# Side-chain choices in a minibinder against a bacterial UspA domain protein

The target is a bacterial UspA domain protein, or possibly one domain of it: MLKIMIAVDGSEPSLDAVHHAISLVRQGLQAHFVLAHVQQEASLFELATQDSDMIAAASVDAGMHLVAPAVALVRAAGISYEVEIGLGEPAAALADIAESTGCEQIIIGALGQGGLRRVLIGSVSREVARNSRLPVTIVKHAEPQDEEGEEDLGPE

The starting design is a minibinder of 65 residues: SDFRTDLLRNEYILRYFAEQAGNKKVVAKLDALLEKIKVGTAAELKIYEKEFFAIGREFVEAQRQ

Folding the sequences together gives this model.
């Protein structure tokens, strides 16, 4: 059974990576998914003073909420999975998760931002692809959400 | 991550702290705001960010009790 890390960040484009991975299983791939999300440190010093253990616990809890739509998709598809929430710099933490869980390849969305007319490869995706020793699949977003009128003629 | 996702992340973090502190009033305000953040436009999200920080200040004041 192939172990695949799927990077998710709570945005709609990251769900494209999940959909792609599910489609591979539907076409006959036998896989176990590691749904990986990395929480960057968010400063809340102006809002609250909490100890480091509570900050880490809050970050993990927030990460679990952000990945819940991806979990729902994978669970509904009946696919074997686990969730890993990392803390810190996204590309480095994703590499650590892939290594520690024994993943054999990585699937990641091209970008996690809306409003762009053309799909580009975001910095996390590019850094993961550049630095990983594993095969990396970068999933491009299909253009139904492009609101500025760019011509998307579809694949030829 | 984008502005909506960053705001959601911060809201879930503050919600966790408020829930651990037993501050049901702040938790309820965050839950109502969360639903608006999920569907808001880019302009609305900037307004909701200001609402989020106001709730955060309310929480910090409550913790001084």
């Amino acid at each position: 059974m192939l172990k695949i890390m799927i990077a998710v960040d709570g945005s709609e484009p990251s769900l494209d990576a999940v959909h792609h991975a599910i489609s591979l299983v539907r076409q006959g791939l036998q896989a176990h998914f590691v749904l990986a999300h990395v929480q960057q440190e968010a400063s809340l010093f102006e809002l609250a003073t909490q100890d480091s253990d509570m900050i880490a616990a809050a970050s993990v809890d927030a990460g679990m909420h952000l990945v819940a739509p991806a979990v729902a998709l994978v669970r509904a598809a009946g696919i074997s999975y686990e969730v890993e929430i990392g803390l810190g710099e996204p590309a480095a933490a994703l590499a650590d998760i892939a290594e520690s869980t024994g993943c054999e390849q990585i699937i990641i969305g091209a970008l996690g931002q809306g409003g762009l007319r053309r799909v580009l490869i975001g910095s996390v995706s590019r850094e993961v692809a550049r630095n990983s020793r594993l095969p990396v699949t970068i999933v491009k977003h299909a253009e139904p959400q492009d609101e500025e009128g760019e011509e998307d003629l579809g694949p030829e | 991550s984008d502005f909506r996702t960053d705001l959601l992340r911060n809201e879930y973090i503050l919600r966790y702290f408020a829930e651990q502190a037993g501050n049901k009033k702040v938790v309820a305000k965050l839950d109502a705001l969360l639903e608006k953040i999920k569907v808001g436009t880019a302009a609305e999200l900037k307004i909701y960010e200001k609402e989020f920080f106001a709730i955060g200040r309310e929480f910090v004041e409550a913790q001084r009790q």

At the start, helix 1 of the binder lies against a largely helical site on the target. Binder Arg9 forms a hydrogen bond with target Gln39 and leans on Leu66, while binder Tyr12 covers target Ala62, His65 and Leu66. Farther along, binder Ile13, Tyr16, Phe17 and Gln20 meet the target surface around Met54, Ala57, Ala58 and Asp61.

All structures and outcomes here are computed predictions, and none has been measured in the laboratory. Each variant is made from the best design so far and compared with it.

## R9N

What happens when binder Arg9 is shortened to asparagine?

Predicted affinity decreases, and the starting design stays. Arginine reaches target Gln39 with a hydrogen bond and lies against Leu66, whereas the variant has no reliably predicted pose. Asparagine can also form hydrogen bonds, but its shorter reach and smaller packing surface may be too little in this background.

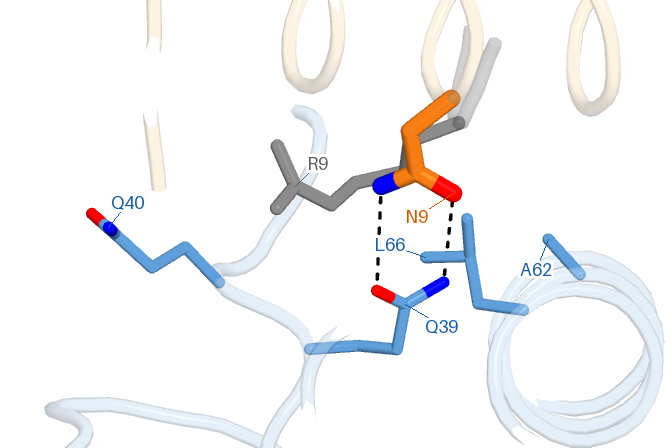
R9N is shown with the old side chain in gray, the new one in orange, and target Gln39, Gln40, Ala62 and Leu66 in blue. Throughout, dashed lines are the polar contacts of just the one model drawn; some don't hold up in repeat predictions, and the text doesn't count them.

## L8D

How does aspartate fare in place of binder Leu8, in helix 1?

The calculation disfavors it, so leucine remains. Leu8 only grazes target Leu66, yet the variant cannot be placed with confidence. So light a contact hardly explains the result, though a charge near a nonpolar residue or aspartate's poor helix propensity could contribute.

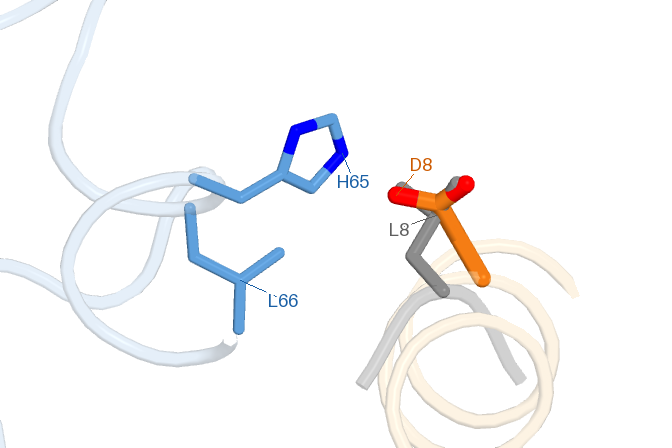
L8D is shown with target His65 and Leu66.

## T5V and R9N

What if R9N comes together with valine in place of binder Thr5?

Predicted affinity increases greatly, and both mutations are carried forward. Thr5 only brushes target Asp9, Gly10, Ser11 and Leu66, whereas Val5 rests against Ser11 and Gln113. Binder Asn9 keeps the hydrogen bond to target Gln39 and the contact with Leu66.

Because R9N alone is disfavored, valine makes the difference between the two Asn9 variants. It replaces threonine's hydroxyl with a methyl group, which probably packs here at a lower cost in shed water. Valine alongside Arg9 is untested.

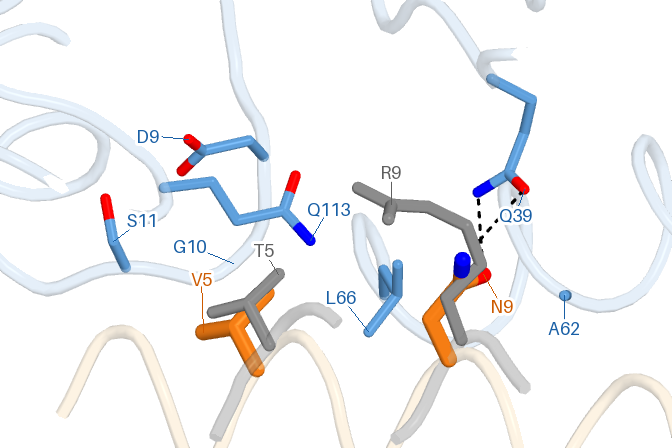
T5V and R9N are shown with target Asp9, Gly10, Ser11, Gln39, Leu66 and Gln113.

## N9S and Y16I

How does the binder respond to serine at position 9 and isoleucine at position 16?

The pair is strongly disfavored by the calculation and is dropped. In the best design so far, Asn9 bonds to target Gln39 and Tyr16 spreads over Ala57, Ala58 and Asp61. The variant has no dependable pose. Serine may be too short for the bond, and isoleucine lacks a flat ring, but the two effects cannot be separated.

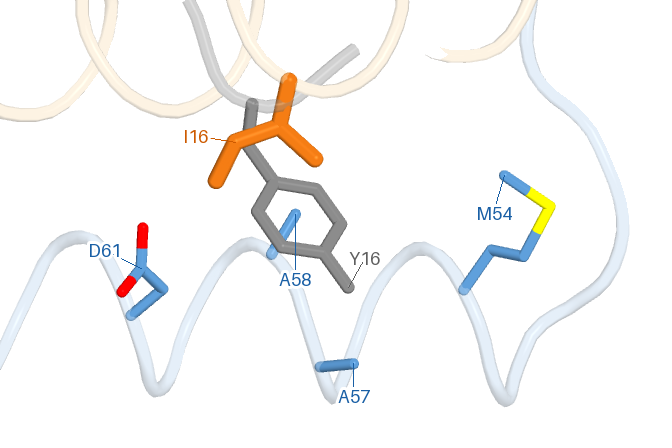
Y16I is shown with target Met54, Ala57, Ala58 and Asp61.

## N9I and Y16Q

What about isoleucine at binder position 9 and glutamine at position 16?

Predicted affinity decreases sharply, so Asn9 and Tyr16 stay. Again no trustworthy pose emerges. An isoleucine side chain cannot hydrogen-bond to target Gln39, and flexible, polar glutamine seems a poor cover for Ala57 and Ala58. Either mutation, or both, could be responsible.

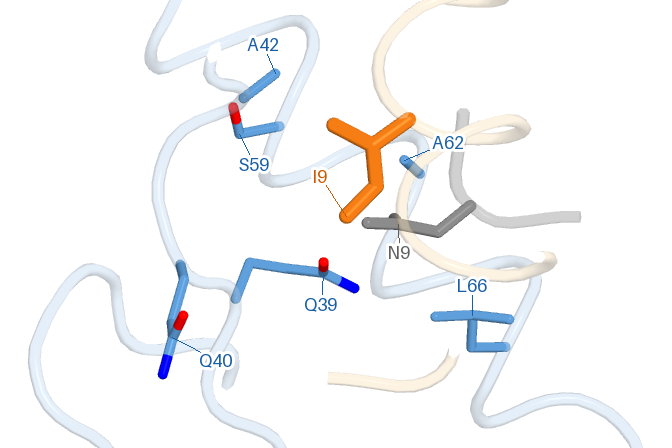
N9I is shown with target Gln39, Ala42, Ser59, Ala62 and Leu66.

## I13F

What follows when binder Ile13, midway along helix 1, becomes phenylalanine?

This variant is disfavored, and isoleucine is retained. Ile13 touches target Phe45, Ala58 and Ala62. The ring keeps Phe45 and Ala58 but trades Ala62 for Ser59. That exchange does not clearly account for the outcome, although a rigid ring may fit the space less well than a compact branched side chain.

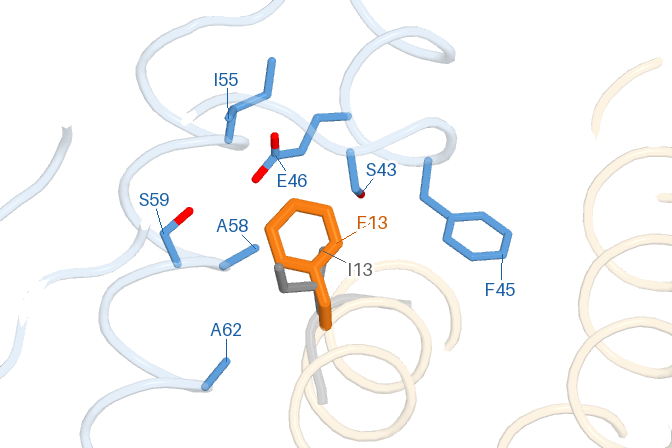
I13F is shown with target Phe45, Ala58, Ser59 and Ala62.

## D2N

Does it matter if binder Asp2, in the loop before helix 1, becomes asparagine?

Predicted affinity is essentially unchanged, and the mutation is not adopted. Aspartate lies against target Gln113, while asparagine just skims Ser11. Neither the negative charge nor that contact appears to contribute much.

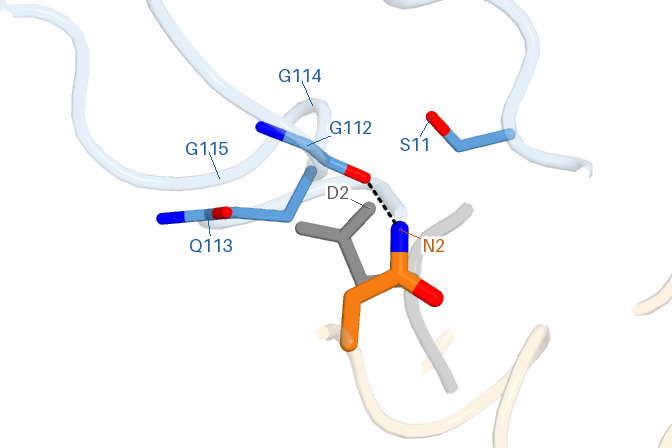
D2N is shown with target Ser11, Gly112, Gln113 and Gly114.

## F17L

What is the effect of leucine in place of binder Phe17, in helix 1?

The calculation strongly favors it, and this variant becomes the best design so far. Phenylalanine contacts target Phe45, Ala48, Thr49, Met54, Ile55 and Ala58. Leucine gives up Ala48 and Ile55 and holds the rest. Meanwhile binder Ile13 gains target Ser59, and binder Val60, in helix 3, reaches target Ala48.

The smaller side chain remains hydrophobic and may let its neighbors settle closer. A residue can touch less of the target while the modelled interface as a whole improves.

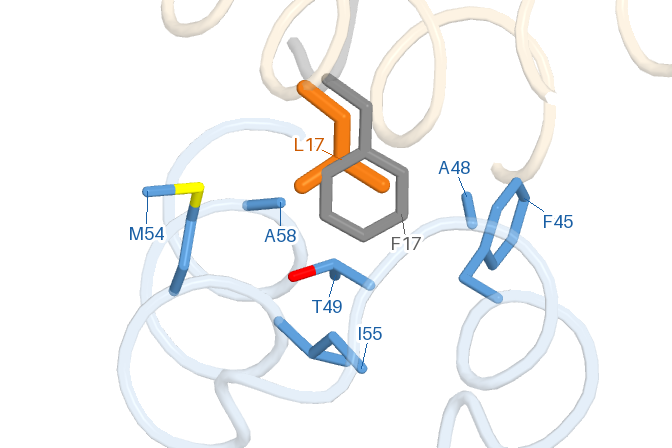
F17L is shown with target Phe45, Ala48, Thr49, Met54, Ile55 and Ala58.

## V5N

How does asparagine compare with valine at binder position 5?

Predicted affinity decreases steeply, and valine stays. Val5 now sits against target Ser11 and Leu66, while the asparagine variant finds no convincing placement. Together with the threonine comparison, this suggests that the spot suits a nonpolar side chain better than a polar one of similar size.

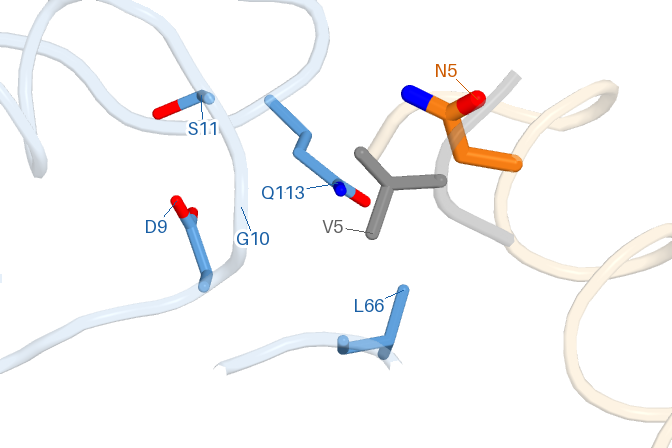
V5N is shown with target Asp9, Gly10, Ser11, Leu66 and Gln113.

## I13L

What happens when binder Ile13 is exchanged for its isomer, leucine?

The exchange is strongly disfavored and is not kept. Isoleucine contacts target Phe45, Ala58 and Ser59, whereas leucine leaves Phe45 for Ala62. Binder Leu17 also loses target Thr49, and binder Val60 loses Ala48. Moving the branch point by one carbon seems to disturb the surrounding packing, so hydrophobicity alone is probably not enough here.

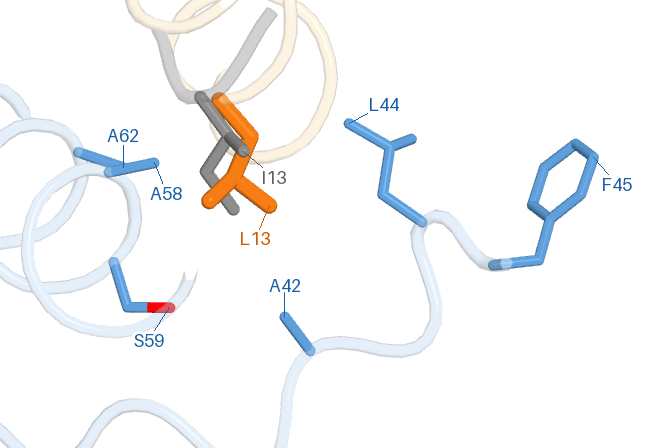
I13L is shown with target Phe45, Ala58, Ser59 and Ala62.

## Y12R and L14E

What comes of putting arginine at binder position 12 and glutamate at position 14?

There is a large decrease in predicted affinity, and neither mutation is carried forward. Tyr12 lies across target Ala62, His65 and Leu66, and Leu14 meets target Phe45. The variant's pose is too uncertain to interpret. Both mutations bring charge to mostly nonpolar contacts, a plausible cost, but their separate shares are unknown.

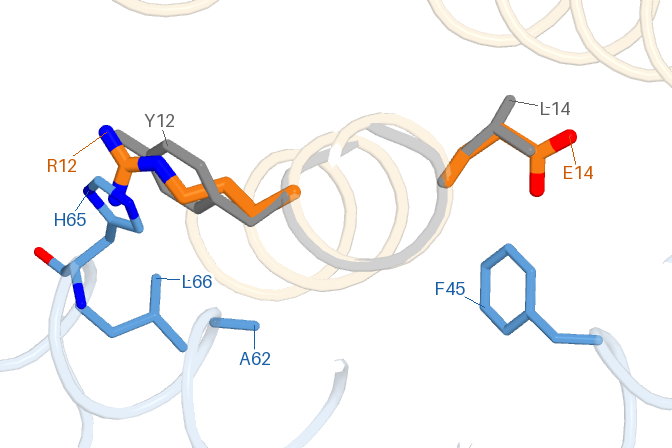
Y12R and L14E are laid onto the earlier design's pose, with target Phe45, Ala62, His65 and Leu66.

## N10D

How does aspartate fare in place of binder Asn10, in helix 1?

The calculation shows no real preference, so Asn10 remains. Both side chains rest against target Phe45. Their shapes are nearly alike, and the new charge may stay exposed enough to water to cost little.

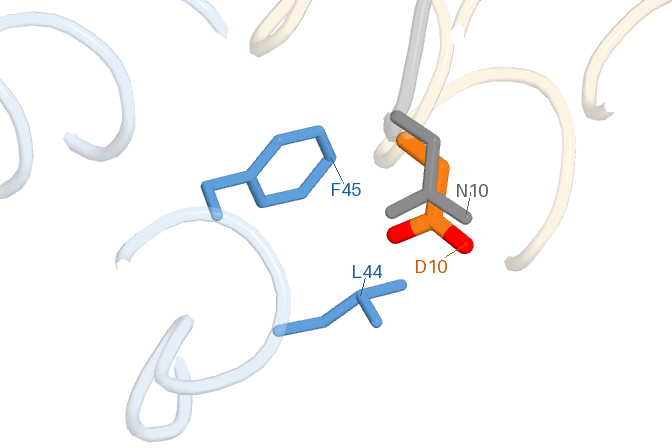
N10D is shown with target Leu44 and Phe45.

## I13Y

What does tyrosine do at binder position 13?

Predicted affinity decreases greatly, leaving Ile13 in place. Tyrosine keeps target Phe45, Ala58 and Ser59 and adds Ile55, so lost contacts do not explain the result. Its ring may crowd the site, and its hydroxyl may be costly to bury. With phenylalanine and leucine also disfavored, the position appears to need isoleucine's particular shape.

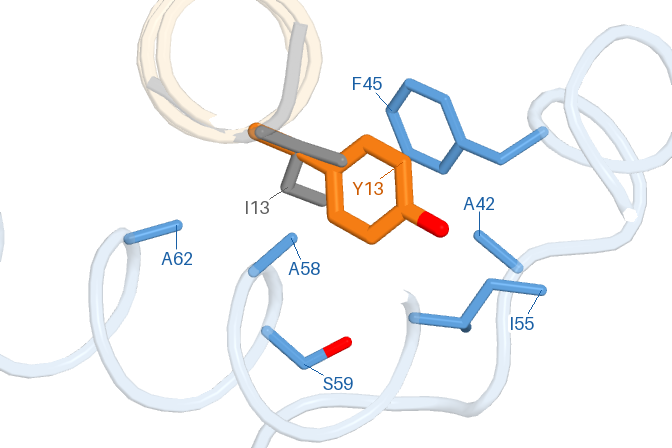
I13Y is shown with target Phe45, Ile55, Ala58, Ser59 and Ala62.

## L14W

What if binder Leu14, in helix 1, is enlarged to tryptophan?

The variant is disfavored by the calculation and set aside. Leucine contacts target Phe45, but tryptophan meets Leu47 instead, and the binder shifts. Binder Asn10 and Ile13 both lose target Phe45, and Ile13 also loses Ser59. The bulky indole probably makes room for itself by displacing helix 1.

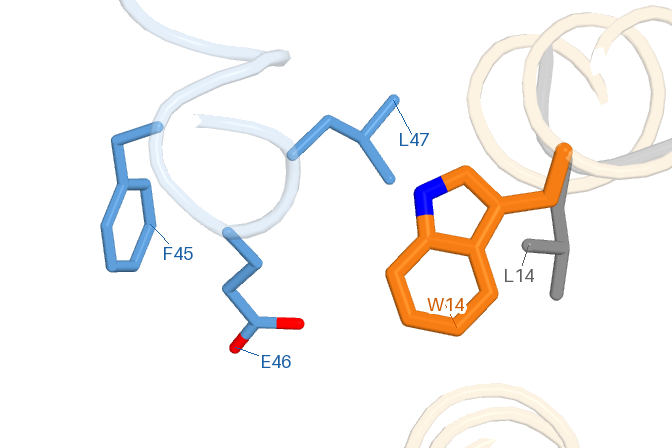
L14W is shown with target Phe45, Glu46 and Leu47.

## G56F

What happens when binder Gly56, in helix 3, becomes phenylalanine?

Predicted affinity increases, and the mutation is carried forward. Glycine has no consistent contact with the target, whereas the ring nestles against Leu44, Phe45 and Leu47. Binder Phe53 also gains target Leu44, although binder Leu17 loses Thr49. Covering this hydrophobic patch probably outweighs the loss, and replacing flexible glycine may also steady the helix.

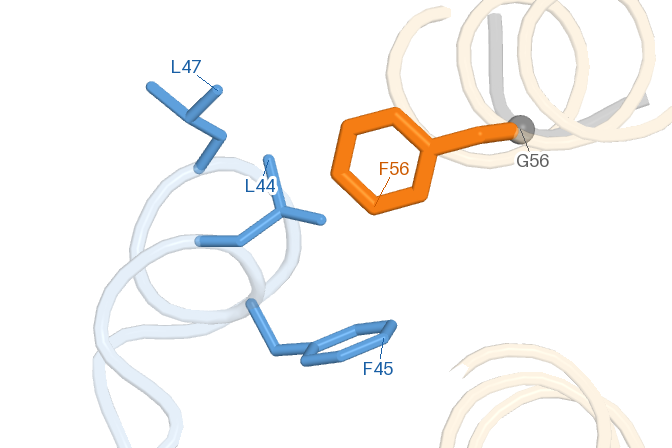
G56F is shown with target Leu44, Phe45 and Leu47.

## Y16T and V60K

How does the binder fare with threonine at position 16, in helix 1, and lysine at position 60, in helix 3?

The calculation disfavors the pair, so Tyr16 and Val60 stay. Threonine keeps target Ala58 but misses Ala57 and Asp61. Lysine contacts target Leu47 and Ala48, as valine does. Elsewhere, binder Phe56 gains target Ala48, and binder Asp2 loses Ser11. Reduced coverage at position 16 is a plausible cause, but so is a charge beside a nonpolar patch, and neither is tested alone.

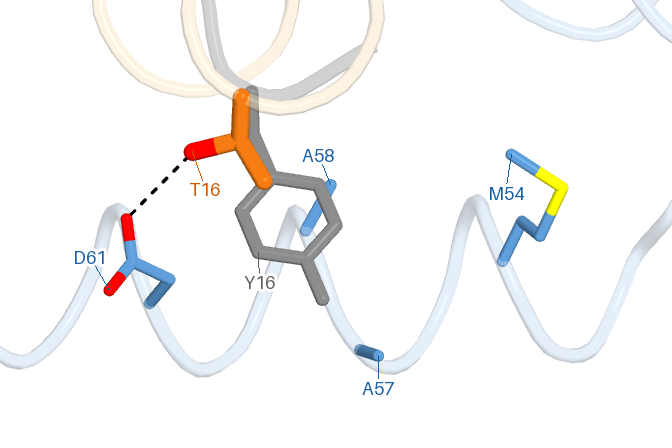
Y16T is shown with target Met54, Ala57, Ala58 and Asp61.

## T5V, R9N, F17L and G56F together

The best design overall carries these four mutations. Its interface is modelled with confidence, and its predicted affinity is far higher than that of the starting design.

Its sequence is: SDFRVDLLNNEYILRYLAEQAGNKKVVAKLDALLEKIKVGTAAELKIYEKEFFAIFREFVEAQRQ

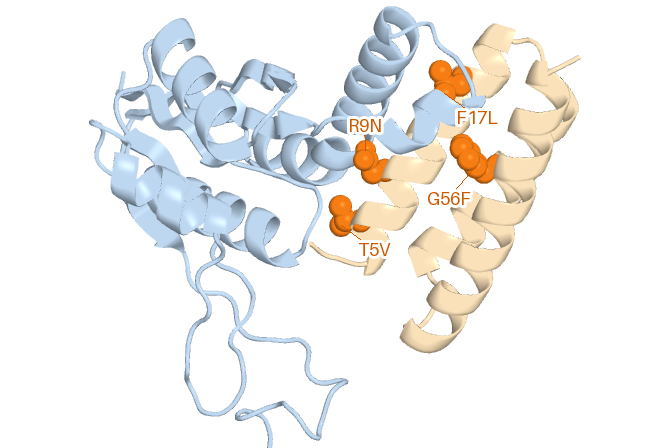
The final complex is shown with the target in pale blue, the binder in pale orange and the side chains that differ from the start as orange spheres.

## What this target wants from a binder

The predictions favor a mostly hydrophobic, closely fitted face on binder helix 1. At one end, small nonpolar Val5 meets target Gly10, Ser11 and Leu66, and Asn9, favored only in company with Val5, hydrogen-bonds to target Gln39. In the middle, binder Ile13, Leu14 and Leu17 gather around target Phe45, with isoleucine preferred at 13 and leucine preferred to phenylalanine at 17. Binder Tyr12 and Tyr16 lay their rings along the target helix from Ala57 to Leu66, though their importance is inferred only from paired mutations.

On binder helix 3, the predictions favor a large hydrophobic side chain, phenylalanine, at position 56. With binder Phe52, Phe53, Phe59 and Val60, it covers target Leu44, Phe45, Leu47 and Ala48.

The calculation disfavors polar side chains at binder position 5, aspartate at 8, leucine at 13, the aromatic residues tried at 13, 14 and 17, and charges introduced together at 12 and 14. It is indifferent between aspartate and asparagine at positions 2 and 10. Among these variants, added bulk is favored where it reaches hydrophobic target surface from a position that had no side chain, and disfavored where helix 1 already fits closely.